# A nanobody on the helical face of a Fic family protein

## The covered surface

The target is a Fic family protein from Bacteroidales, possibly only one domain of it. The surface covered by the binder, a nanobody, is mostly helical and mixes nonpolar side chains with a short acidic stretch.

Target sequence: MLIQKMEDSYMTMRDMADVCDIKDLKYFRESYIIPPLEDELIERLYSNQPKHPKQKYRLTEAAKEWLTGKN

Starting binder sequence: QVQLVESGGGSVQAGGSLRLSCAASGQTSRIIAMGWFRQAPGKEREGVAALFSGGPLIYYADSVKGRFTVSLDNAKNTVYLQMNSLKPEDTALYYCAAGVKERDSRSRPIPILYWGQGTQVTVSA

Predicted structure:
Amino acid sequence: MLIQKMEDSYMTMRDMADVCDIKDLKYFRESYIIPPLEDELIERLYSNQPKHPKQKYRLTEAAKEWLTGKN
Amino acid sequence: QVQLVESGGGSVQAGGSLRLSCAASGQTSRIIAMGWFRQAPGKEREGVAALFSGGPLIYYADSVKGRFTVSLDNAKNTVYLQMNSLKPEDTALYYCAAGVKERDSRSRPIPILYWGQGTQVTVSA
Repeated sequence: MLIQKMEDSYMTMRDMADVCDIKDLKYFRESYIIPPLEDELIERLYSNQPKHPKQKYRLTEAAKEWLTGKN
Repeated sequence: QVQLVESGGGSVQAGGSLRLSCAASGQTSRIIAMGWFRQAPGKEREGVAALFSGGPLIYYADSVKGRFTVSLDNAKNTVYLQMNSLKPEDTALYYCAAGVKERDSRSRPIPILYWGQGTQVTVSA
């Protein structure tokens, strides 16, 4: 599933959308990318270039810690 | 402060279904994740299912995939866990948890978990 793949690997938005079987990339960005970026649950590979053509995303350390339930 | 009230636990035969509910109150606007953990006797607490950032980014433990469904009613700040095809191995105390983003004195993000009291789920063979 998507979250498990993002724990140790950066993924492009297209790869993430494919895992979720979502073809509408605008909807995917607005629903799956922007909110968790704002919540700091995922992070960009190229943090200084938000629109980088090879941009990728992964879970933050905070999100991974939350999943352990040991906080 | 966030308060969580769980309901829906109980006893069921293997193959049965239960639906857990968890209503959040208090400073709910700061919640960025909601989900379920469980602890069986003699084991550590483990994550079961969670929703991040209000909905579509969802986690499931491998042991429950295809059988459990987590969902959120944003208007009620209530997270649900629909548990189908229950197995004796699912027997545990189930805890609702809410993740709140706080920052320490140096503005670094600190993921804080608020916990419910737990609701018992017992699945008999």

In the starting model, the target's Trp66 lay near the middle of the contact, touched by the binder's Ala33, Phe37, Ala50 and Leu113. CDR2 covered a nonpolar area: Phe52 met Ile3, Leu41 and Leu67, while Ser53 and Pro56 sat over Pro35, Pro36, Ser31 and Tyr32. CDR3 faced the acids, with Lys101 at Glu38 and Arg103 at Glu40.

Both the structures and the effects described here were computed, not measured. Each variant was built on the best design so far, the incumbent, and replaced it only if predicted to bind better.

## The acidic stretch and the proline edge

With K101R, in CDR3, the binder was predicted to hold the target about as firmly as the incumbent, which stayed in place. Lys101 had hydrogen-bonded to the backbone of the target's Glu38. Arg101 kept that bond and added a salt bridge with Asp39. Both side chains are positively charged, which probably explains why either suited this acidic stretch.

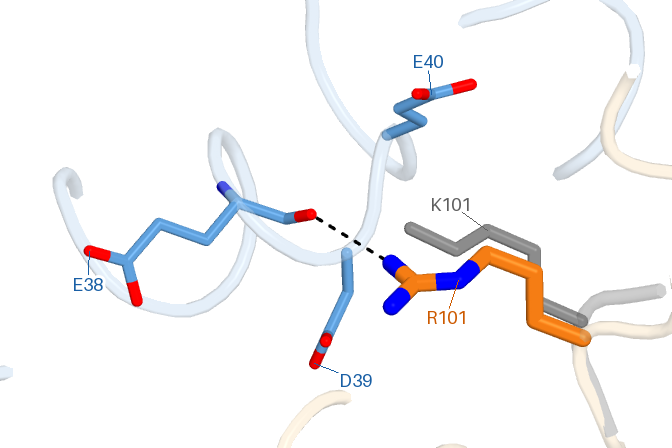
Close-up of K101R near the target's Glu38, Asp39 and Glu40, with the old side chain gray, the new one orange and the target's residues blue. These views use one predicted model apiece and draw its polar contacts as dashes; the discussion ignores those that don't recur across predictions.

Swapping in F52W/P56F/G99V left the binder a far weaker one by prediction, and the edits were dropped. Phe52 had covered Ile3, Leu41 and Leu67, Pro56 had touched Ser31 and Tyr32, and Gly99 had only grazed Trp66. The new model was too uncertain to read contacts from. All three edits added bulk, so crowding is a possible reason, but the effect cannot be divided among them.

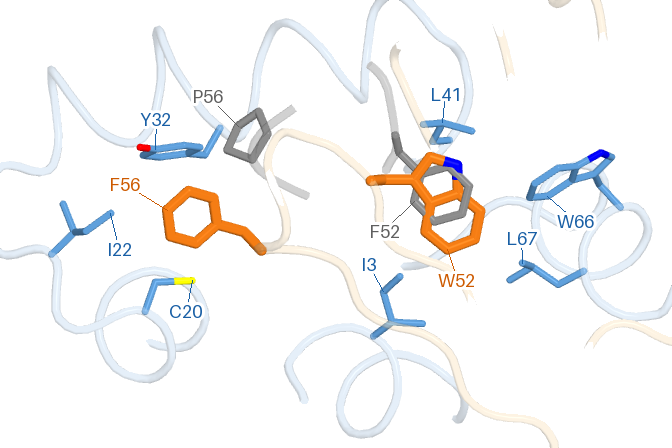
Close-up of F52W and P56F, with target residues including Ile3, Tyr32, Leu41, Trp66 and Leu67.

Against the target, the S53F variant was predicted to perform worse than the incumbent, which was kept. Ser53, in CDR2, had rested on Pro35 and Pro36 and hydrogen-bonded to Asp39. No dependable placement emerged for Phe53. Phenylalanine is larger and has no hydroxyl, so it could not have replaced the serine's hydrogen bond, a likely part of the loss.

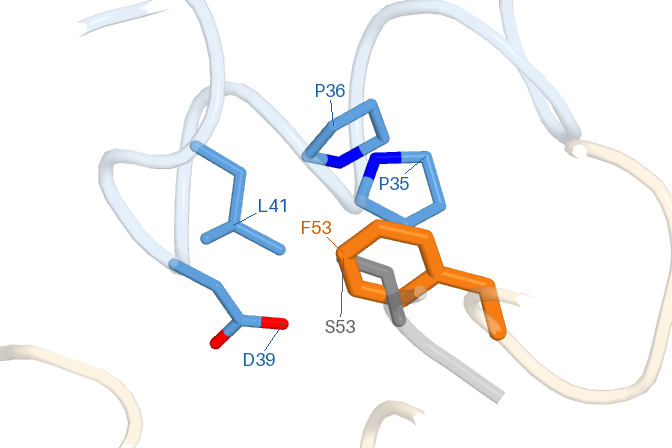
Close-up of S53F near the target's Pro35, Pro36, Asp39 and Leu41.

## Around Trp66

With L113G introduced, the predicted affinity of the binder for the target rose, and the edit was carried forward. Leu113, in CDR3, had lain against Trp66, Gly69 and Asn71; Gly113 made only slight contact with Trp66 and Asn71. Elsewhere, Phe52 gained contact with Ala63, and Lys101 formed a salt bridge with Glu40. Removing the side chain may have let neighboring residues settle better.

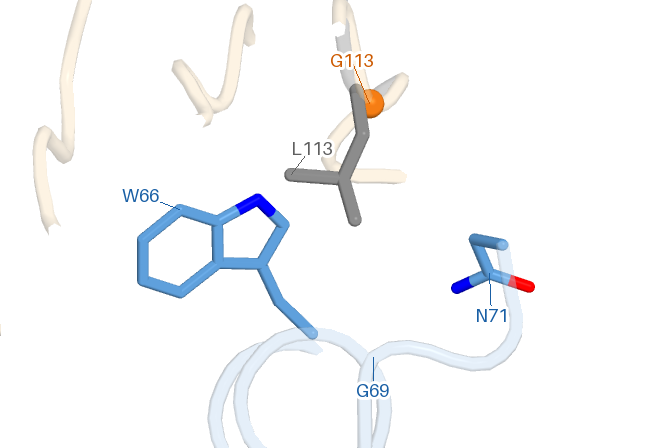
Close-up of L113G near the target's Trp66, Gly69 and Asn71.

With G35I/P56V, the binder appeared in the prediction to bind the target less tightly, and L113G alone remained the incumbent. Ile35, in CDR1, gained contact with Trp66, as did Ile32, but Phe37 and Ala50 lost theirs. Val56 kept Tyr32, gave up Ser31 and reached Pro36, while Ser53 lost Pro35. The bulkier residue at position 35 may have displaced its neighbors around the tryptophan, though the two edits were not separated here.

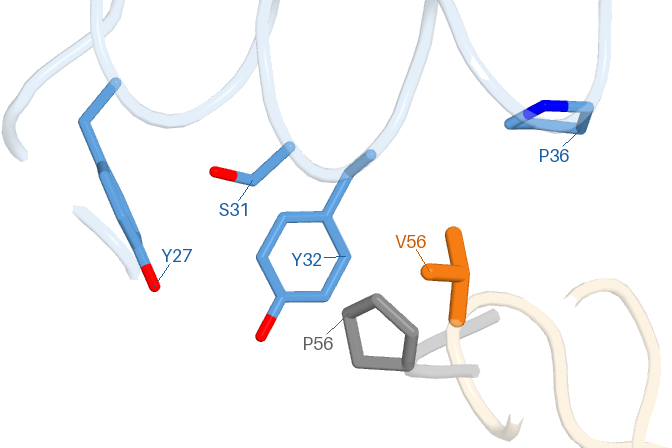
Close-up of P56V near the target's Tyr27, Ser31, Tyr32 and Pro36.

With R103H/P111V, both in CDR3, the binder was predicted to hold the target more firmly, and both edits joined L113G in the incumbent. His103 merely brushed Glu40, where Arg103 had formed a salt bridge. Val111 kept the contacts Pro111 had made with Ala62 and Trp66. These contacts do not explain the gain, and neither edit can be credited alone.

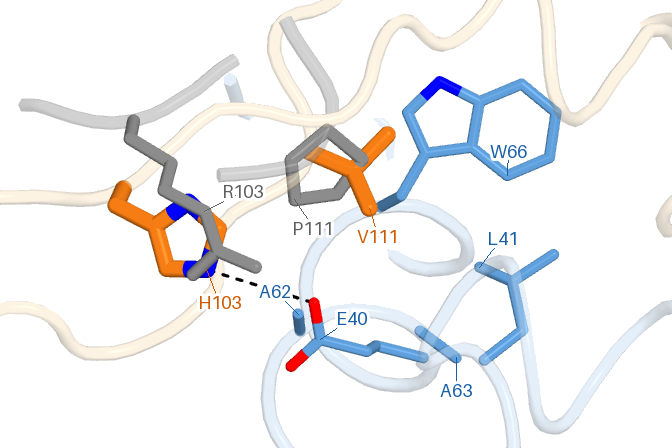
Close-up of P111V and R103H near the target's Glu40, Leu41, Ala62, Ala63 and Trp66.

## From the first helix to the acids

Swapping in P56A/Y59R/K101R left the binder a far weaker one by prediction, and none of the edits was kept. Tyr59 had covered Ile3, Gln4 and Leu67. Arg59 instead formed a salt bridge with Glu7, touched the target's Leu59 and hydrogen-bonded to the backbone of Ala63 and Lys64. Ala56 traded Ser31 for Pro36, and Arg101 lost the salt bridge with Glu40. The whole binder also shifted, breaking the salt bridge between its Glu44 and the target's Lys70. Replacing an aromatic ring with a charged chain may have suited the nonpolar part of this site poorly, but the edits came together.

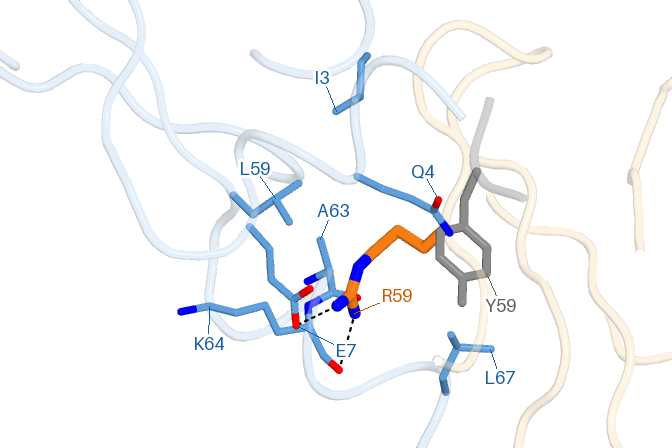
Close-up of Y59R, with target residues including Ile3, Gln4, Glu7, Ala63, Lys64 and Leu67.

Against the target, the I32V/K101R variant was predicted to perform far worse than the incumbent, which stayed unchanged. In CDR1, Ile32 had touched Asp39 and Leu41; the smaller Val32 kept only Asp39. Arg101 also rested on Asp39, losing its predecessor's hydrogen bond to the Glu38 backbone and salt bridge with Glu40. The lost charge pairing is a plausible contributor, but the edits' shares are unknown.

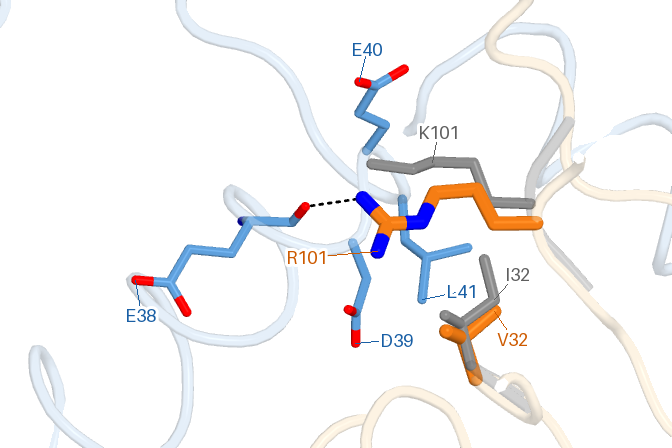
Close-up of K101R and I32V near the target's Glu38, Asp39, Glu40 and Leu41.

With S53N/V111A introduced, the predicted affinity of the binder for the target fell sharply, and both edits were dropped. Asn53 kept Ser53's contacts with Pro35 and Pro36 and its hydrogen bond to Asp39. Ala111 lost Ala62 and only skimmed Trp66, while Lys101 lost its salt bridge with Glu40. Alanine offers less nonpolar surface than valine, which may have mattered, though the pair cannot be untangled.

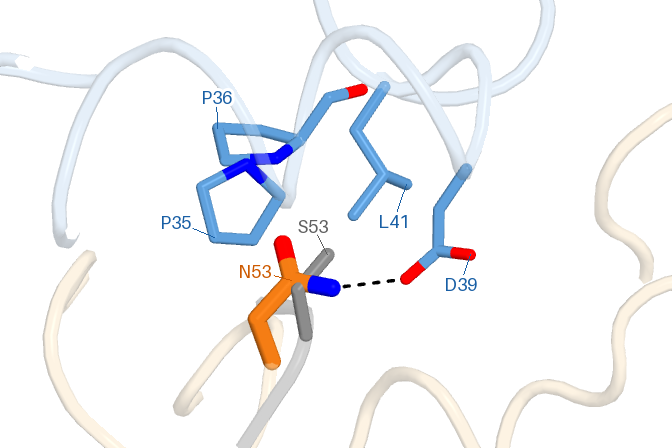
Close-up of S53N near the target's Pro35, Pro36, Asp39 and Leu41.

## The nonpolar floor under CDR2

With F52L/V111I, the binder appeared in the prediction to bind the target about as tightly as before, so the incumbent stayed. Phe52 had covered Ile3, Leu41, Leu59, Ala63, Trp66 and Leu67; Leu52 made only light contact with four of them. Ile111 kept Ala62 and Trp66. Both edits preserved nonpolar character, which may be why little changed.

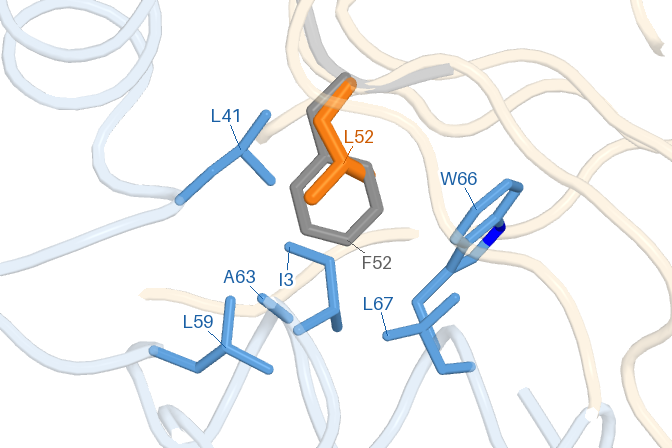
Close-up of F52L near the target's Ile3, Leu41, Leu59, Ala63, Trp66 and Leu67.

With F52L alone, the binder was again predicted to hold the target about as firmly, and the incumbent kept Phe52. Leu52 rested on Leu41 only, and the neighboring Leu57 lost Leu2. The smaller side chain covered less of the target, yet the prediction showed no clear cost, something these contacts do not explain.

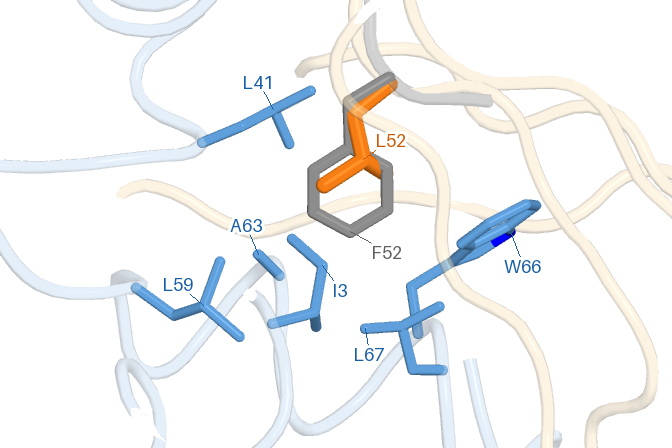
Close-up of F52L as a single edit, near the target's Ile3, Leu41, Leu59, Ala63, Trp66 and Leu67.

## CDR1 and the tip of CDR2

Swapping in S29L left the binder a weaker one by prediction, and the edit was not adopted. Neither Ser29 nor Leu29, in CDR1, had a lasting contact with the target. Nearby Arg30 even gained a salt bridge with Asp39, so the contacts give no reason for the loss.

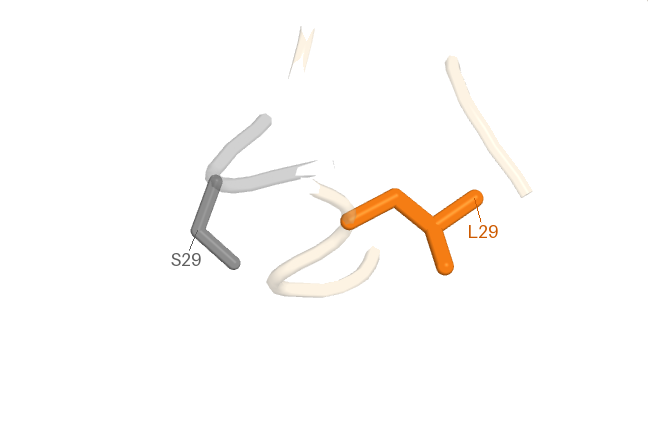
Close-up of S29L, with the old binder laid onto the new pose and no target residue close enough to be drawn.

Against the target, the I32S variant was predicted to perform worse than the incumbent, which was retained. Ile32 had touched both Asp39 and Leu41; Ser32 kept Asp39 but lost Leu41, and Phe52 lost the target's Leu59. A small polar side chain offers little to a leucine, a likely reason for the decline.

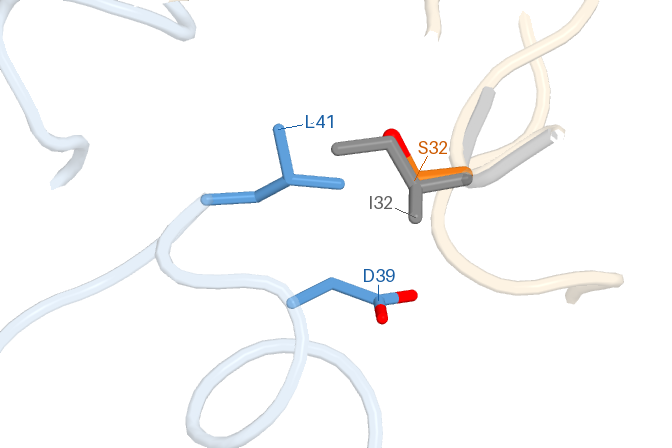
Close-up of I32S near the target's Asp39 and Leu41.

With L57G introduced, the predicted affinity of the binder for the target fell, and Leu57 was kept. This CDR2 leucine had covered Leu2, Ile3, Tyr32 and Pro36, whereas Gly57 only grazed Tyr32. Phe52 gained Pro36 but lost Leu67, and the salt bridge from the binder's Glu44 to Lys70 disappeared. The loss of a nonpolar side chain probably contributed.

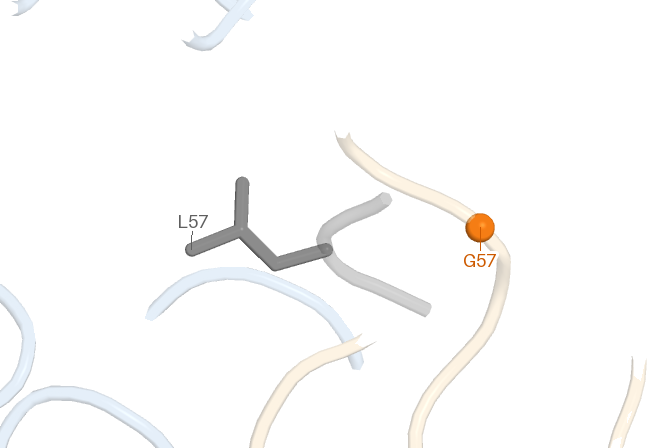
Close-up of L57G, with the old binder laid onto the new pose and no target residue close enough to be drawn.

## Glu40, the prolines and Tyr32

With I58T/H103R/R106K, the binder appeared in the prediction to bind the target more tightly, and all three edits were carried forward. Arg103 restored the salt bridge with Glu40 that His103 had lacked. Thr58, like Ile58, made slight contact with Ile3, and position 106 had no steady contact before or after. Opposite charges at Arg103 and Glu40 may have helped, but the gain belongs to the three edits together.

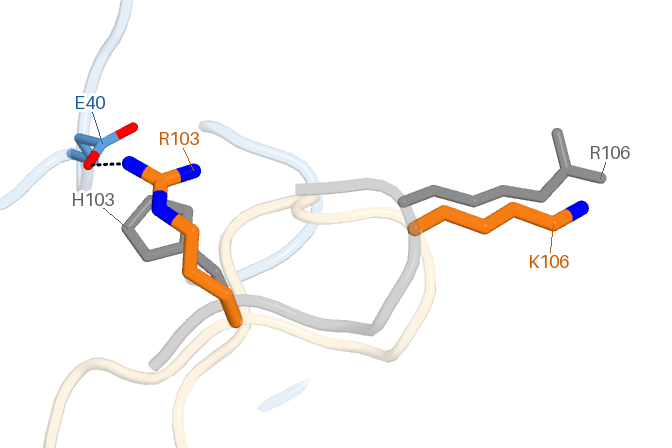
Close-up of H103R and R106K near the target's Glu40.

With M34Q/S53L/G113N, the binder was predicted to hold the target far less firmly, and the incumbent stood. Leu53 kept Pro35 and Pro36 and added Leu41, but lost Ser53's hydrogen bond to Asp39. Gln34 brushed Trp66 much as Met34 had, while Asn113 had no steady contact. Ile32 also lost Leu41. Losing a polar partner for Asp39 may have hurt, though no single edit can be blamed.

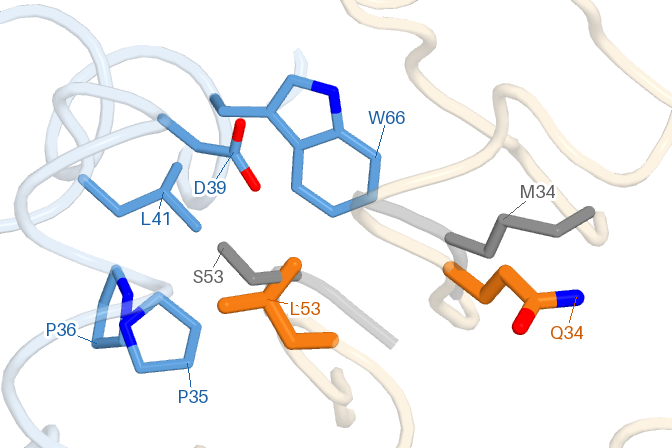
Close-up of S53L and M34Q near the target's Pro35, Pro36, Asp39, Leu41 and Trp66.

Swapping in P56A/K101R left the binder a weaker one by prediction, and neither edit was kept. Arg101 retained the salt bridge with Glu40 and gained a hydrogen bond to the Glu38 backbone. Ala56 kept Tyr32 and met Pro36 but lost Ser31, while Leu57 lost Tyr32. The weakened contact around Ser31 and Tyr32 may have outweighed the gain at the acids.

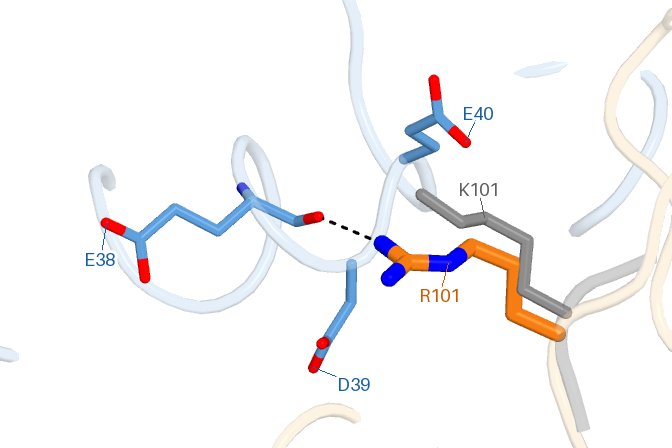
Close-up of K101R near the target's Glu38, Asp39 and Glu40.

Against the target, the P56V variant was predicted to perform worse than the incumbent, and Pro56 stayed. Val56 touched Tyr32 and Pro36 but not Ser31, while Leu57 lost Tyr32 and the binder's Lys65 lost Met1. Valine is also nonpolar, so hydrophobicity alone does not seem to be enough here.

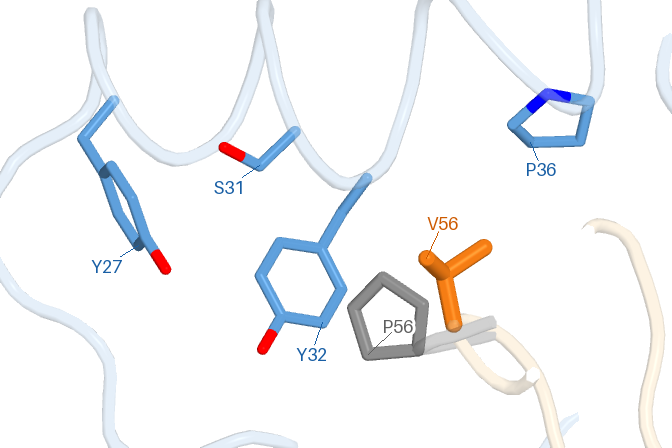
Close-up of P56V near the target's Tyr27, Ser31, Tyr32 and Pro36.

The best design overall was therefore the I58T/H103R/R106K variant, which also carried L113G and P111V. It was predicted to bind far better than the starting design, with a confidently modelled interface.

Final binder sequence: QVQLVESGGGSVQAGGSLRLSCAASGQTSRIIAMGWFRQAPGKEREGVAALFSGGPLTYYADSVKGRFTVSLDNAKNTVYLQMNSLKPEDTALYYCAAGVKERDSKSRPIVIGYWGQGTQVTVSA

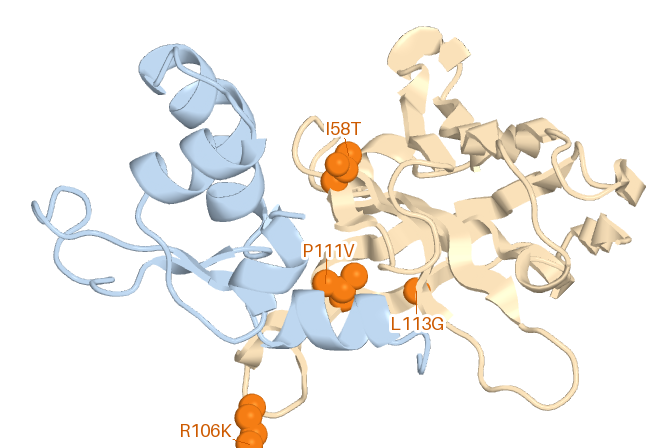
The whole final complex, with the target pale blue, the binder pale orange and the side chains that differ from the start shown as orange spheres.

## What this target wants from a binder

The predictions favor a nonpolar CDR2 with one small polar residue in it. Leu57 should stay large and nonpolar, since glycine there was predicted to weaken binding. Phe52 covers the most ground, although leucine did about as well. Pro56 is best left alone: valine was worse by itself, and alanine and phenylalanine appeared only in losing combinations. Ser53 suits the place between the prolines and Asp39; phenylalanine was worse alone, while asparagine and leucine were tested only alongside other edits.

In CDR1, isoleucine at position 32 is favored for reaching Leu41, and serine was worse. Near Trp66, glycine at position 113 was preferred to leucine, so more contact is not always better. Valine at position 111 belongs to the best design, and isoleucine looked tolerable.

Facing the acids, a positive charge at position 101 is sensible. Arginine matched lysine when tested alone in the starting design, but gave no clear advantage. Arg103 pairs with Glu40 in the best design, yet an earlier gain came with histidine there, so its value remains uncertain. The main things to avoid are bulk in tightly packed places, polar or missing side chains over the nonpolar patches, and judging an edit by its count of contacts alone.